Biochemist: The site on this DUF2116 family Zn-ribbon domain-containing protein mixes lysines and arginines with aspartates and a few nonpolar side chains. How does an antibody Fv satisfy opposite charges so close together and still bury enough surface?

The target sequence is: MSTEERTCLECDTPLRGRMDQKFCSDQCRNSYHNRMNSDANKLMRNINNALRKNRRILAELNPDGKARVRRDVLARKGFNFNYYTNIYQTKSGTTYYFCYDQGYIISDEKYFTLVKKEEYID

The starting Fv is: VH: EVKLVESGGDLVKPGGSLKLSCAASGFTFSDYGMSWVRQTPDKRLEWVATIDYDGDDTYYPDSVKGRFTISRDNAKNTLYLQIDSLKSEDTAIYFCARLYTMTYIAYWGQGTSVTVSS VL: DIVMTQSPATLSVTPGDRVSLSCRASQTIEDWLHWYQQKSHESPRLLIKFASTLQSGIPSRFSGSGSGSDFTLSINSVEPEDVGVYYCQNSDSLLQTFGGGTKLEIK

Predicted structure:
């Protein structure tokens, strides 16, 4: 065989079947997909943990459902400003950021306004 | 028990200066924003200054900006208001106020009286 | 600045009456509105926060309503100890403003 060989995506064993065959065995196919699914699950779990921590921090700082807090207070508690579940933009240009039912607006350079999304919870 | 005790009110002449103090106890002073609110003889309430919990930011209405300076000493649990270029309309009872989350006033002091008279 | 307008200036009532005190903002402040009571020779105290939430320790005869620019403090059965001046306060920004007050008197 002086030409290119098709090989298993998991173990590199030469393939001898249909031209669309990607794995030499069911075991290799299952191992490949299990590994890919495990990496995806780790990513989703890490993001979900950051979002849950963010929600907890917002809820602790906002027992009344409205509050005005400094950004550095959020930062000291370990708030991750890169993660939110959704945003809502008003017609006037105000952007609400939500970590589930706990939300905030950036009121100015230093202060966040915290809010609670009553309709989202039902 | 939250306690706010103002002092330093006096009878002063127009153009003079005065420094008010508010001694705070019964809570962690450095956790809270603070305000000064005055009550004029006609019983109106006027907000005159706010300071955040670490003293980095201060806020004033236009009517007193440039004449009033709010400050705090978190090591001494004390809030201050420096009043310069006093005018007759500054005659009032001055209250120290503890804010909740830079919003409503949860606690008020008993007030200290300032009278500006020639 | 947001102007807060209270009416009436004075309200004379009989014990047991239901009363309503009005507060109007010059622009919308959503529900960033608080109510205070000041009895004679006392400091103000918080009654209602965020338009409608009763402060702990305040009698249930007090209630607040409204949002946007029109707000109402209600006392469903006035008692003699309710005599005093009632103020609304805007906190929609870090700049605070008070209404002119409504004096409640007993006939």
């Amino acid at each position: 065989m002086s030409t290119e060989e098709r090989t298993c995506l998991e173990c590199d064993t030469p393939l001898r079947g249909r031209m669309d065959q990607k794995f030499c065995s069911d075991q290799c196919r299952n191992s490949y997909h299990n590994r890919m699914n495990s990496d995806a699950n780790k990513l989703m779990r890490n993001i979900n943990n950051a979002l849950r921590k963010n929600r907890r921090i917002l809820a602790e700082l906002n027992p009344d459902g409205k509050a005005r807090v400094r950004r550095d207070v959020l930062a000291r508690k370990g708030f991750n400003f890169n993660y939110y579940t959704n945003i809502y933009q008003t017609k006037s240009g105000t952007t609400y950021y939500f970590c589930y039912d706990q939300g905030y607006i950036i009121s100015d350079e230093k202060y966040f306004t915290l809010v609670k999304k009553e309709e989202y919870i039902d | 028990e939250v306690k706010l005790v103002e002092s330093g009110g006096d009878l002063v002449k127009p153009g003079g200066s005065l420094k008010l103090s508010c001694a705070a106890s019964g809570f962690t002073f450095s956790d809270y924003g603070m305000s000064w609110v005055r009550q004029t003889p006609d019983k109106r309430l006027e907000w005159v200054a706010t300071i955040d919990y670490d003293g980095d930011d201060t806020y004033y209405p236009d009517s007193v900006k440039g004449r009033f300076t709010i400050s705090r000493d978190n090591a001494k649990n004390t809030l201050y208001l420096q009043i310069d270029s006093l005018k007759s309309e500054d005659t009032a009872i001055y209250f120290c106020a503890r804010l909740y989350t830079m919003t409503y006033i949860a606690y008020w002091g008993q007030g200290t009286s300032v009278t500006v008279s020639s | 600045d947001i102007v807060m307008t209270q009416s009436p200036a004075t309200l004379s009532v009989t014990p047991g009456d239901r009363v309503s005190l009005s507060c109007r903002a010059s622009q919308t402040i959503e529900d960033w509105l608080h109510w205070y009571q000041q009895k004679s020779h006392e400091s103000p105290r918080l009654l209602i926060k965020f338009a409608s939430t009763l402060q702990s320790g305040i009698p249930s005869r007090f209630s607040g309503s409204g949002s946007g620019s029109d707000f109402t403090l209600s006392i469903n059965s006035v008692e003699p100890e309710d005599v005093g001046v009632y103020y609304c306060q805007n906190s929609d920004s870090l700049l605070q403003t008070f209404g002119g007050g409504t004096k409640l008197e007993i006939k």

Structural biologist: All structures and outcomes here are computed from modelled complexes, not measured. H: and L: mark the heavy and light chains, numbered sequentially, and unprefixed residues belong to the target. Initially, CDR-H2 faces Arg70 and Lys110, CDR-H3 and CDR-L3 meet at Arg68, and other light-chain residues cover Asp64 and Lys66. Each trial is compared with the parent sequence, the best design so far.

Biochemist: In the first trial, does binding go down after the H:D57S mutation?

Structural biologist: No, it is predicted to go up. H:Asp57 forms a salt bridge with Lys110. Serine hydrogen-bonds to that lysine instead, and H:Asp56 picks up the salt bridge. The loop probably benefits from shedding a crowded negative charge while still satisfying Lys110. H:Ser57 joins the parent sequence.

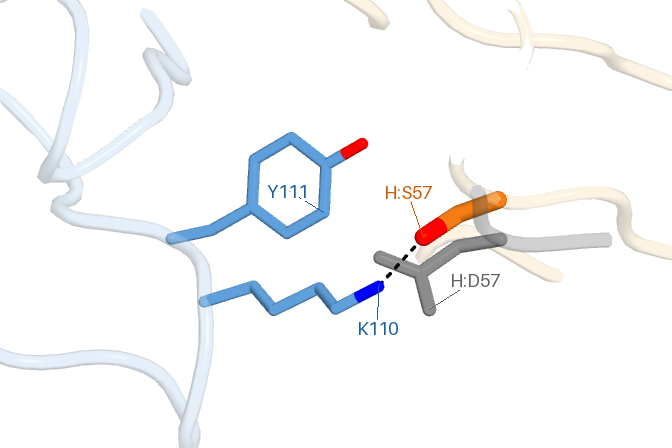
H:D57S beside Lys110 and Tyr111, with the old side chain gray, the new one orange and target residues blue. These views use one predicted model apiece and draw its polar contacts as dashes; the text follows the consensus of the predictions, so the two can differ.

Biochemist: If L:L94D were adopted, would it be worth keeping?

Structural biologist: No, predicted binding declines sharply. L:Leu94 rests against Arg68 and Tyr111, whereas the aspartate variant cannot be placed reliably on the target. A nearby arginine might seem to invite an acid, but this spot apparently needs nonpolar surface, and burying a carboxylate is costly.

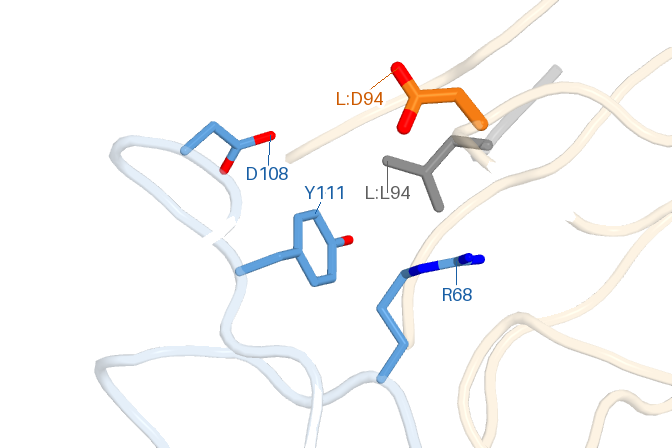
L:L94D with Arg68, Asp108 and Tyr111.

Biochemist: Briefly, L:S91Y/L:D92S/L:L94F and binding?

Structural biologist: A predicted improvement. L:Tyr91 and L:Ser92 preserve the backbone hydrogen bonds to Arg68, and L:Phe94 lies against Arg68 and Tyr111 as leucine does. L:Trp32 now touches Arg68 and H:Thr103 touches Ala67, although H:Thr101 loses a hydrogen bond to the Arg68 backbone. More aromatic surface around the arginine may help, but no mutation can be credited alone. All three carry forward.

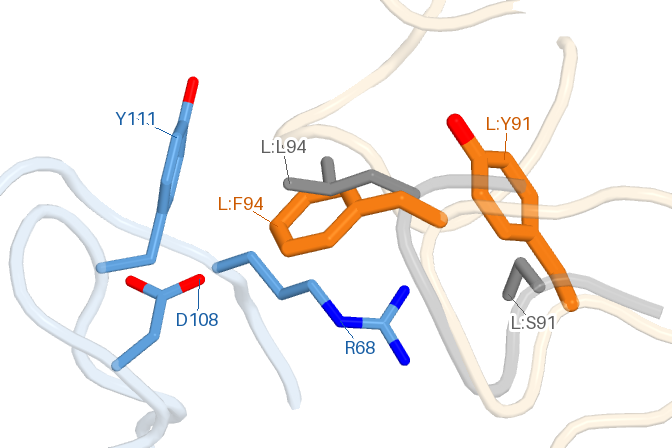
L:L94F and L:S91Y with Arg68, Asp108 and Tyr111.

Biochemist: Would you keep or drop H:Y53D/H:T103Q/L:K49R?

Structural biologist: Drop it; predicted binding suffers badly. In the parent sequence, H:Tyr53 covers Arg70 and Val73 and hydrogen-bonds to Asp72, H:Thr103 touches Ala67, and L:Lys49 pairs with Asp64. The variant has no dependable binding geometry. Replacing a ring with an acid near Asp72 is one plausible cause.

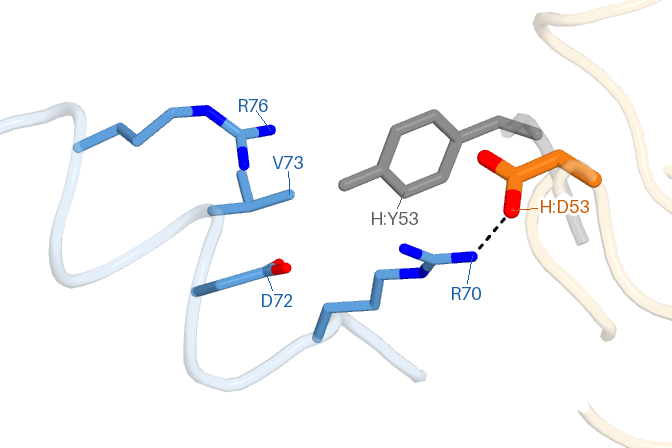
H:Y53D with Arg70, Asp72, Val73 and Arg76.

Biochemist: Does H:Y59H/H:Y104H/L:Y91K gain or lose affinity against the parent sequence?

Structural biologist: It loses a great deal in the prediction. H:Tyr104 hydrogen-bonds to Asp64, which histidine only grazes, and position H:59 loses its faint touch on Tyr111. L:Lys91 gives up the backbone bond to Arg68 and brings a positive charge close to it, which likely repels. The H:Ser57 bond to Lys110 and the H:Met102 contact with Tyr111 also disappear.

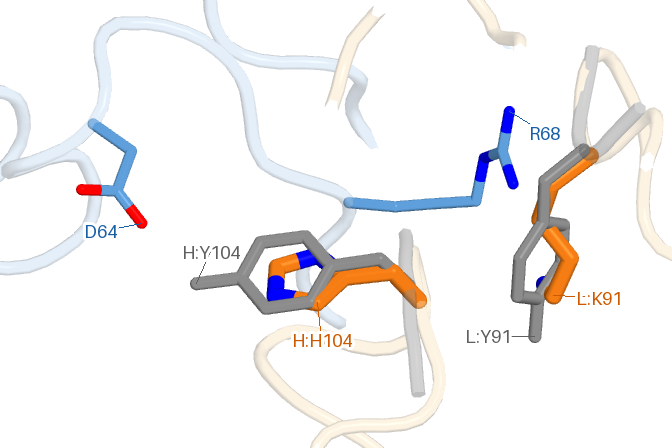
L:Y91K and H:Y104H with Asp64 and Arg68.

Biochemist: After H:T101P/H:I105F/L:F94I, does binding go down?

Structural biologist: Yes, steeply, according to the model. H:Thr101 pairs its backbone with that of Arg68. Proline, which has no amide hydrogen, touches Ala67 and Val69 but loses that bond. L:Ile94 leaves Tyr111 and hardly reaches Arg68, while neither residue at H:105 makes lasting contact. Both the lost pairing and the lost ring could contribute.

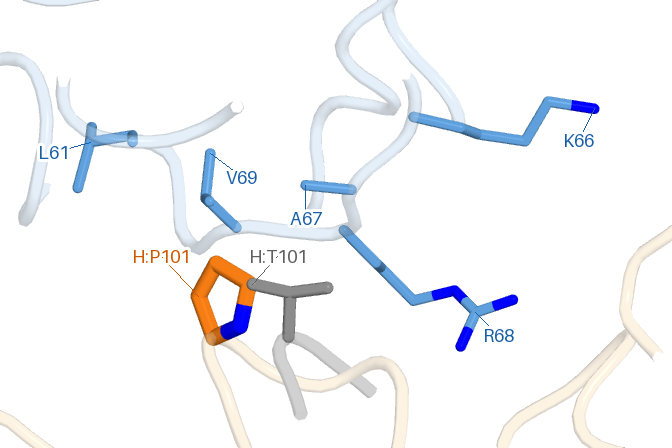
H:T101P with Leu61, Lys66, Ala67, Arg68 and Val69.

Biochemist: Would H:D52Y be worth adopting?

Structural biologist: No, computed binding falls a long way. H:Asp52 makes a salt bridge with Arg70 and a hydrogen bond to Tyr111. Tyrosine merely leans on both, and the H:Asp56 bridge to Lys110 goes too. As this is a lone mutation, it suggests that bulk cannot replace a small, well-placed acid here.

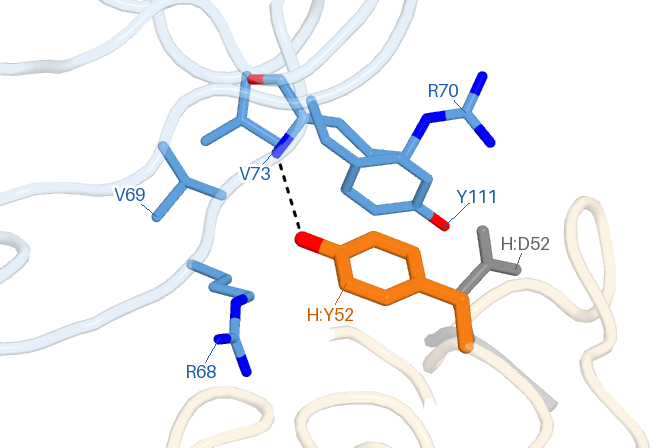
H:D52Y with Arg68, Val69, Arg70, Val73 and Tyr111.

Biochemist: What about H:T101D/L:W32F/L:F94I and binding?

Structural biologist: It is expected to impair binding severely. H:Asp101 retains the Ala67 contact and backbone pairing. However, L:Phe32 keeps only Lys66 and Thr113, and L:Ile94 only Tyr111, so both let go of Arg68. H:Tyr53 also trades Asp72 and Val73 for a hydrogen bond to Arg70. Uncovering Arg68 may matter, though the mutations cannot be separated.

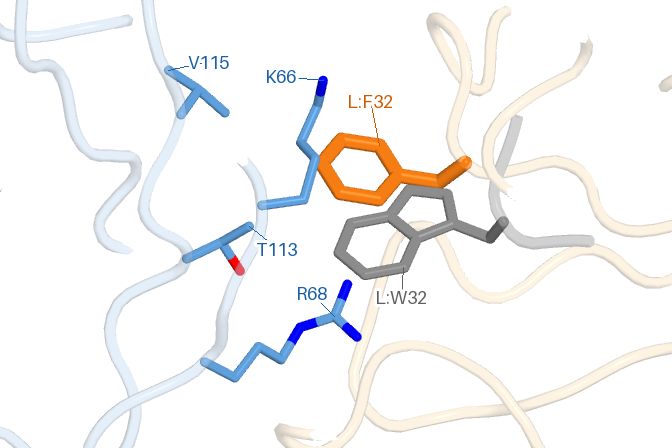
L:W32F with Lys66, Arg68, Thr113 and Val115.

Biochemist: Keep or drop H:Y53W/H:D56Y/L:S92D?

Structural biologist: Drop it; modelled binding weakens. H:Trp53 stays against Arg70 but lacks tyrosine's Val73 contact and Asp72 hydrogen bond. H:Tyr56 touches Arg70 and Lys110 without aspartate's salt bridges to them. L:Asp92 keeps the backbone bond to Arg68, so the cost probably lies in CDR-H2.

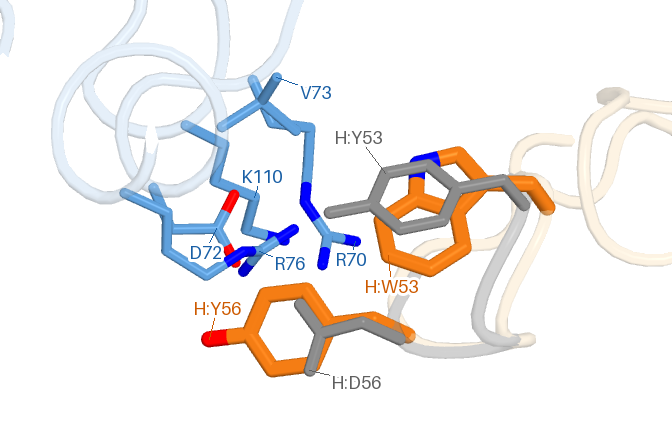
H:Y53W and H:D56Y with Arg70, Asp72, Val73, Arg76 and Lys110.

Biochemist: Does H:Y53W/H:Y59T/L:F94V gain or lose affinity?

Structural biologist: It is predicted to lose affinity. H:Trp53 only brushes Arg70 and Arg76, H:Thr59 falls short of Tyr111, and L:Val94 retains Tyr111 but not Arg68. H:Asp56 and H:Ser57 both release Lys110. New hydrogen bonds, from H:Ser57 to Tyr111 and H:Tyr100 to Asp64, apparently do not compensate.

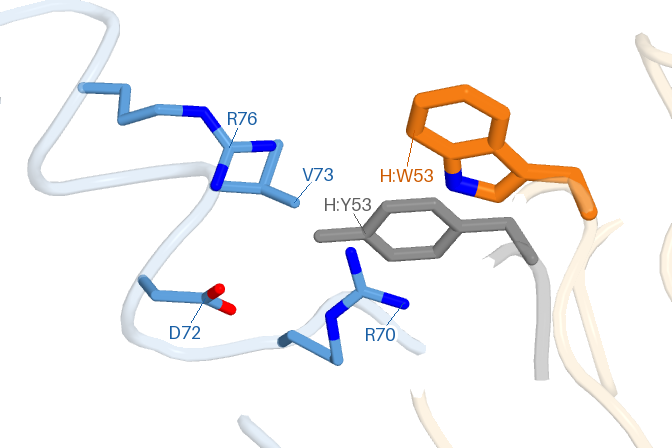
H:Y53W with Arg70, Asp72, Val73 and Arg76.

Biochemist: Does binding go down with L:F94W alone?

Structural biologist: No, the prediction is that it rises. Tryptophan touches Arg68 and Tyr111 just as phenylalanine does, and H:Met102 actually loses its Tyr111 contact, so the contacts alone do not explain the gain. The broader, electron-rich indole plausibly covers both residues better and favors a cation–π interaction. L:Trp94 enters the parent sequence.

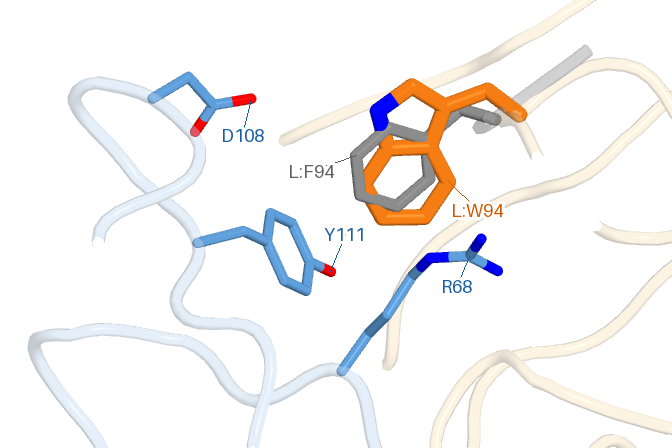
L:F94W with Arg68, Asp108 and Tyr111.

Biochemist: If H:L99D/H:T101L/L:W94I were adopted, would it be worth keeping?

Structural biologist: No, predicted binding drops heavily. H:Leu101 touches Leu61, abandoning Ala67 and the backbone pairing with Arg68, and L:Ile94 holds only Tyr111. Position H:99 has no stable target contact either way. H:Tyr59 and H:Tyr100 gain hydrogen bonds to Tyr111 and the Leu61 backbone, but these seem a poor exchange for the hold on Arg68.

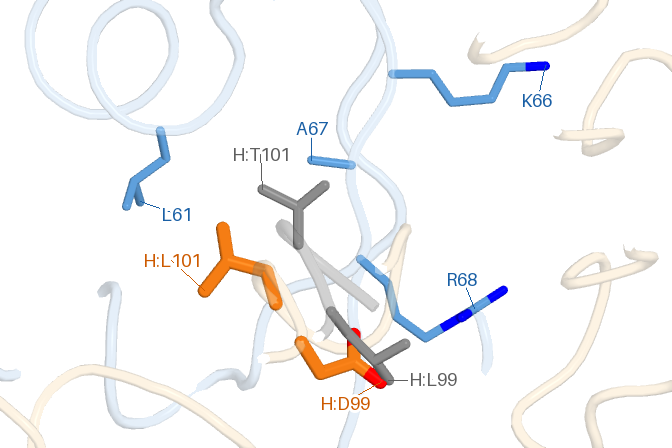
H:T101L and H:L99D with Leu61, Lys66, Ala67 and Arg68.

Biochemist: Briefly, L:E30D and binding?

Structural biologist: Essentially no predicted effect. L:Glu30 forms a salt bridge with Lys66, which the shorter aspartate scarcely reaches. That bridge may be dispensable because L:Asp31 also pairs with the lysine. The parent sequence keeps glutamate.

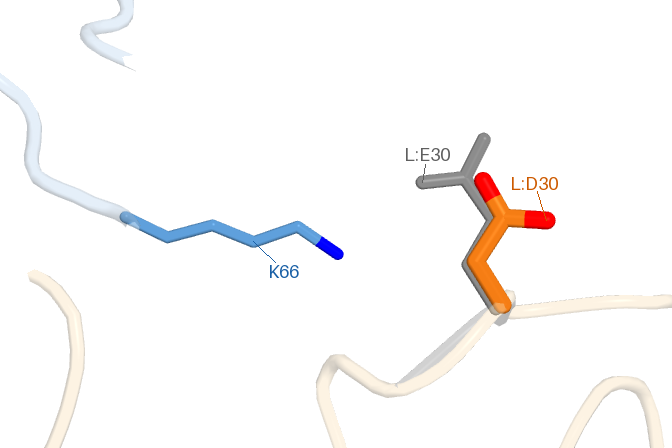
L:E30D with Lys66.

Biochemist: Would you keep or drop L:F50E?

Structural biologist: Drop it; binding is expected to suffer. L:Phe50 lies across Asp64 and Lys66. Glutamate still touches both but sets its negative charge near Asp64, and H:Tyr104 no longer nestles against that aspartate. A neutral ring probably suits these opposite charges because it repels neither.

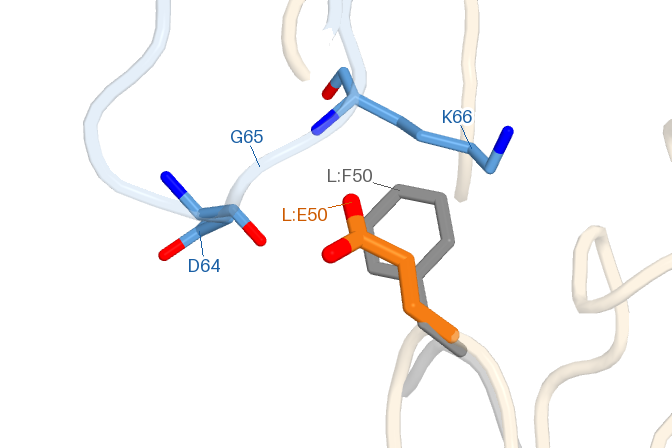
L:F50E with Asp64, Gly65 and Lys66.

Biochemist: Does H:M102F/L:W32F/L:Y91A gain or lose affinity?

Structural biologist: It loses heavily in the model. All three parent residues engage Arg68: H:Met102 through side-chain contact and a backbone bond, L:Trp32 through its ring, and L:Tyr91 through its backbone. No trustworthy complex emerges for the variant, so I can only infer that reshaping so much around the arginine spoils the fit.

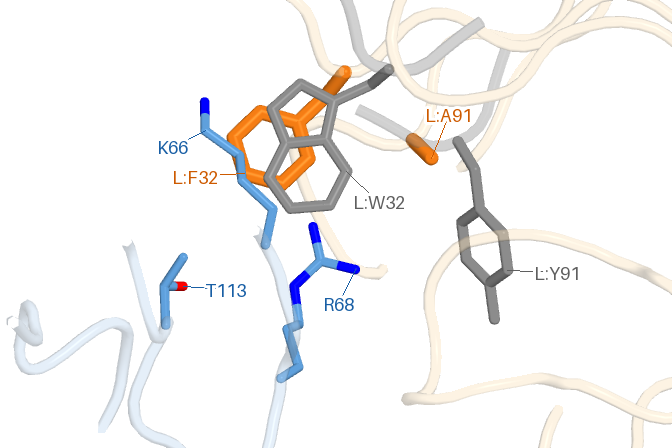
L:W32F and L:Y91A with Lys66, Arg68 and Thr113.

Biochemist: After H:Y100R, does binding go down?

Structural biologist: No, it stays about level in the prediction. H:Tyr100 rests on Pro63, while arginine just skims Pro63 and Asp64 without forming a salt bridge. This position seems tolerant, and tyrosine stays.

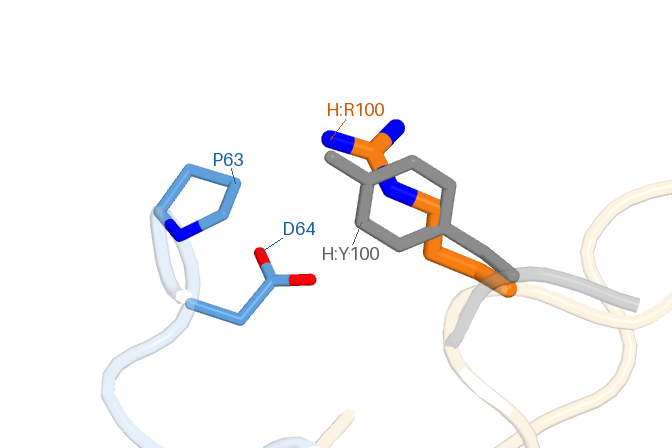
H:Y100R with Pro63 and Asp64.

Biochemist: Which design is best overall?

Structural biologist: The one carrying H:D57S/L:S91Y/L:D92S/L:L94W. Its predicted binding is far better than that of the starting Fv, although the modelled interface is only moderately certain.

Its sequence is: VH: EVKLVESGGDLVKPGGSLKLSCAASGFTFSDYGMSWVRQTPDKRLEWVATIDYDGDSTYYPDSVKGRFTISRDNAKNTLYLQIDSLKSEDTAIYFCARLYTMTYIAYWGQGTSVTVSS VL: DIVMTQSPATLSVTPGDRVSLSCRASQTIEDWLHWYQQKSHESPRLLIKFASTLQSGIPSRFSGSGSGSDFTLSINSVEPEDVGVYYCQNYSSWLQTFGGGTKLEIK

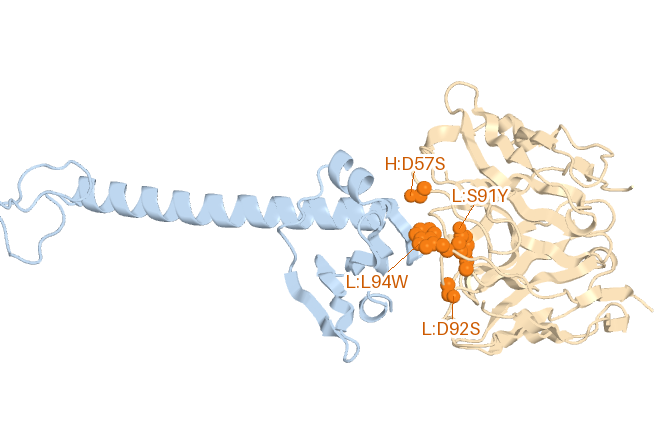
The whole final complex, with the target pale blue, the binder pale orange and side chains that differ from the start as orange spheres.

Biochemist: So what does this target want from a binder?

Structural biologist: The predictions favor enclosing Arg68 with backbone hydrogen bonds from H:Thr101, H:Met102, L:Tyr91 and L:Ser92, and with large aromatic side chains. Tryptophan does best among the residues tried at L:94, where it also covers Tyr111. L:Trp32 appears useful too, though it is never changed alone.

At Arg70, they favor a small acid at H:52 and, on evidence from combined mutations, tyrosine at H:53. Lys110 is served by an acid at H:56 beside a neutral serine at H:57. Asp64 and Lys66 suit a neutral ring at L:50, supported by H:Tyr104, L:Lys49 and L:Asp31. Positions L:30 and H:100 tolerate the changes tried.

The predictions argue against acids at L:94 or L:50 and a bulky ring at H:52. Less directly, they disfavor a positive charge at L:91, isoleucine or valine at L:94, and anything at H:101 that breaks the backbone pairing. Even on this highly charged surface, they reward a charge only where it has a partner within reach and does not displace useful nonpolar contact.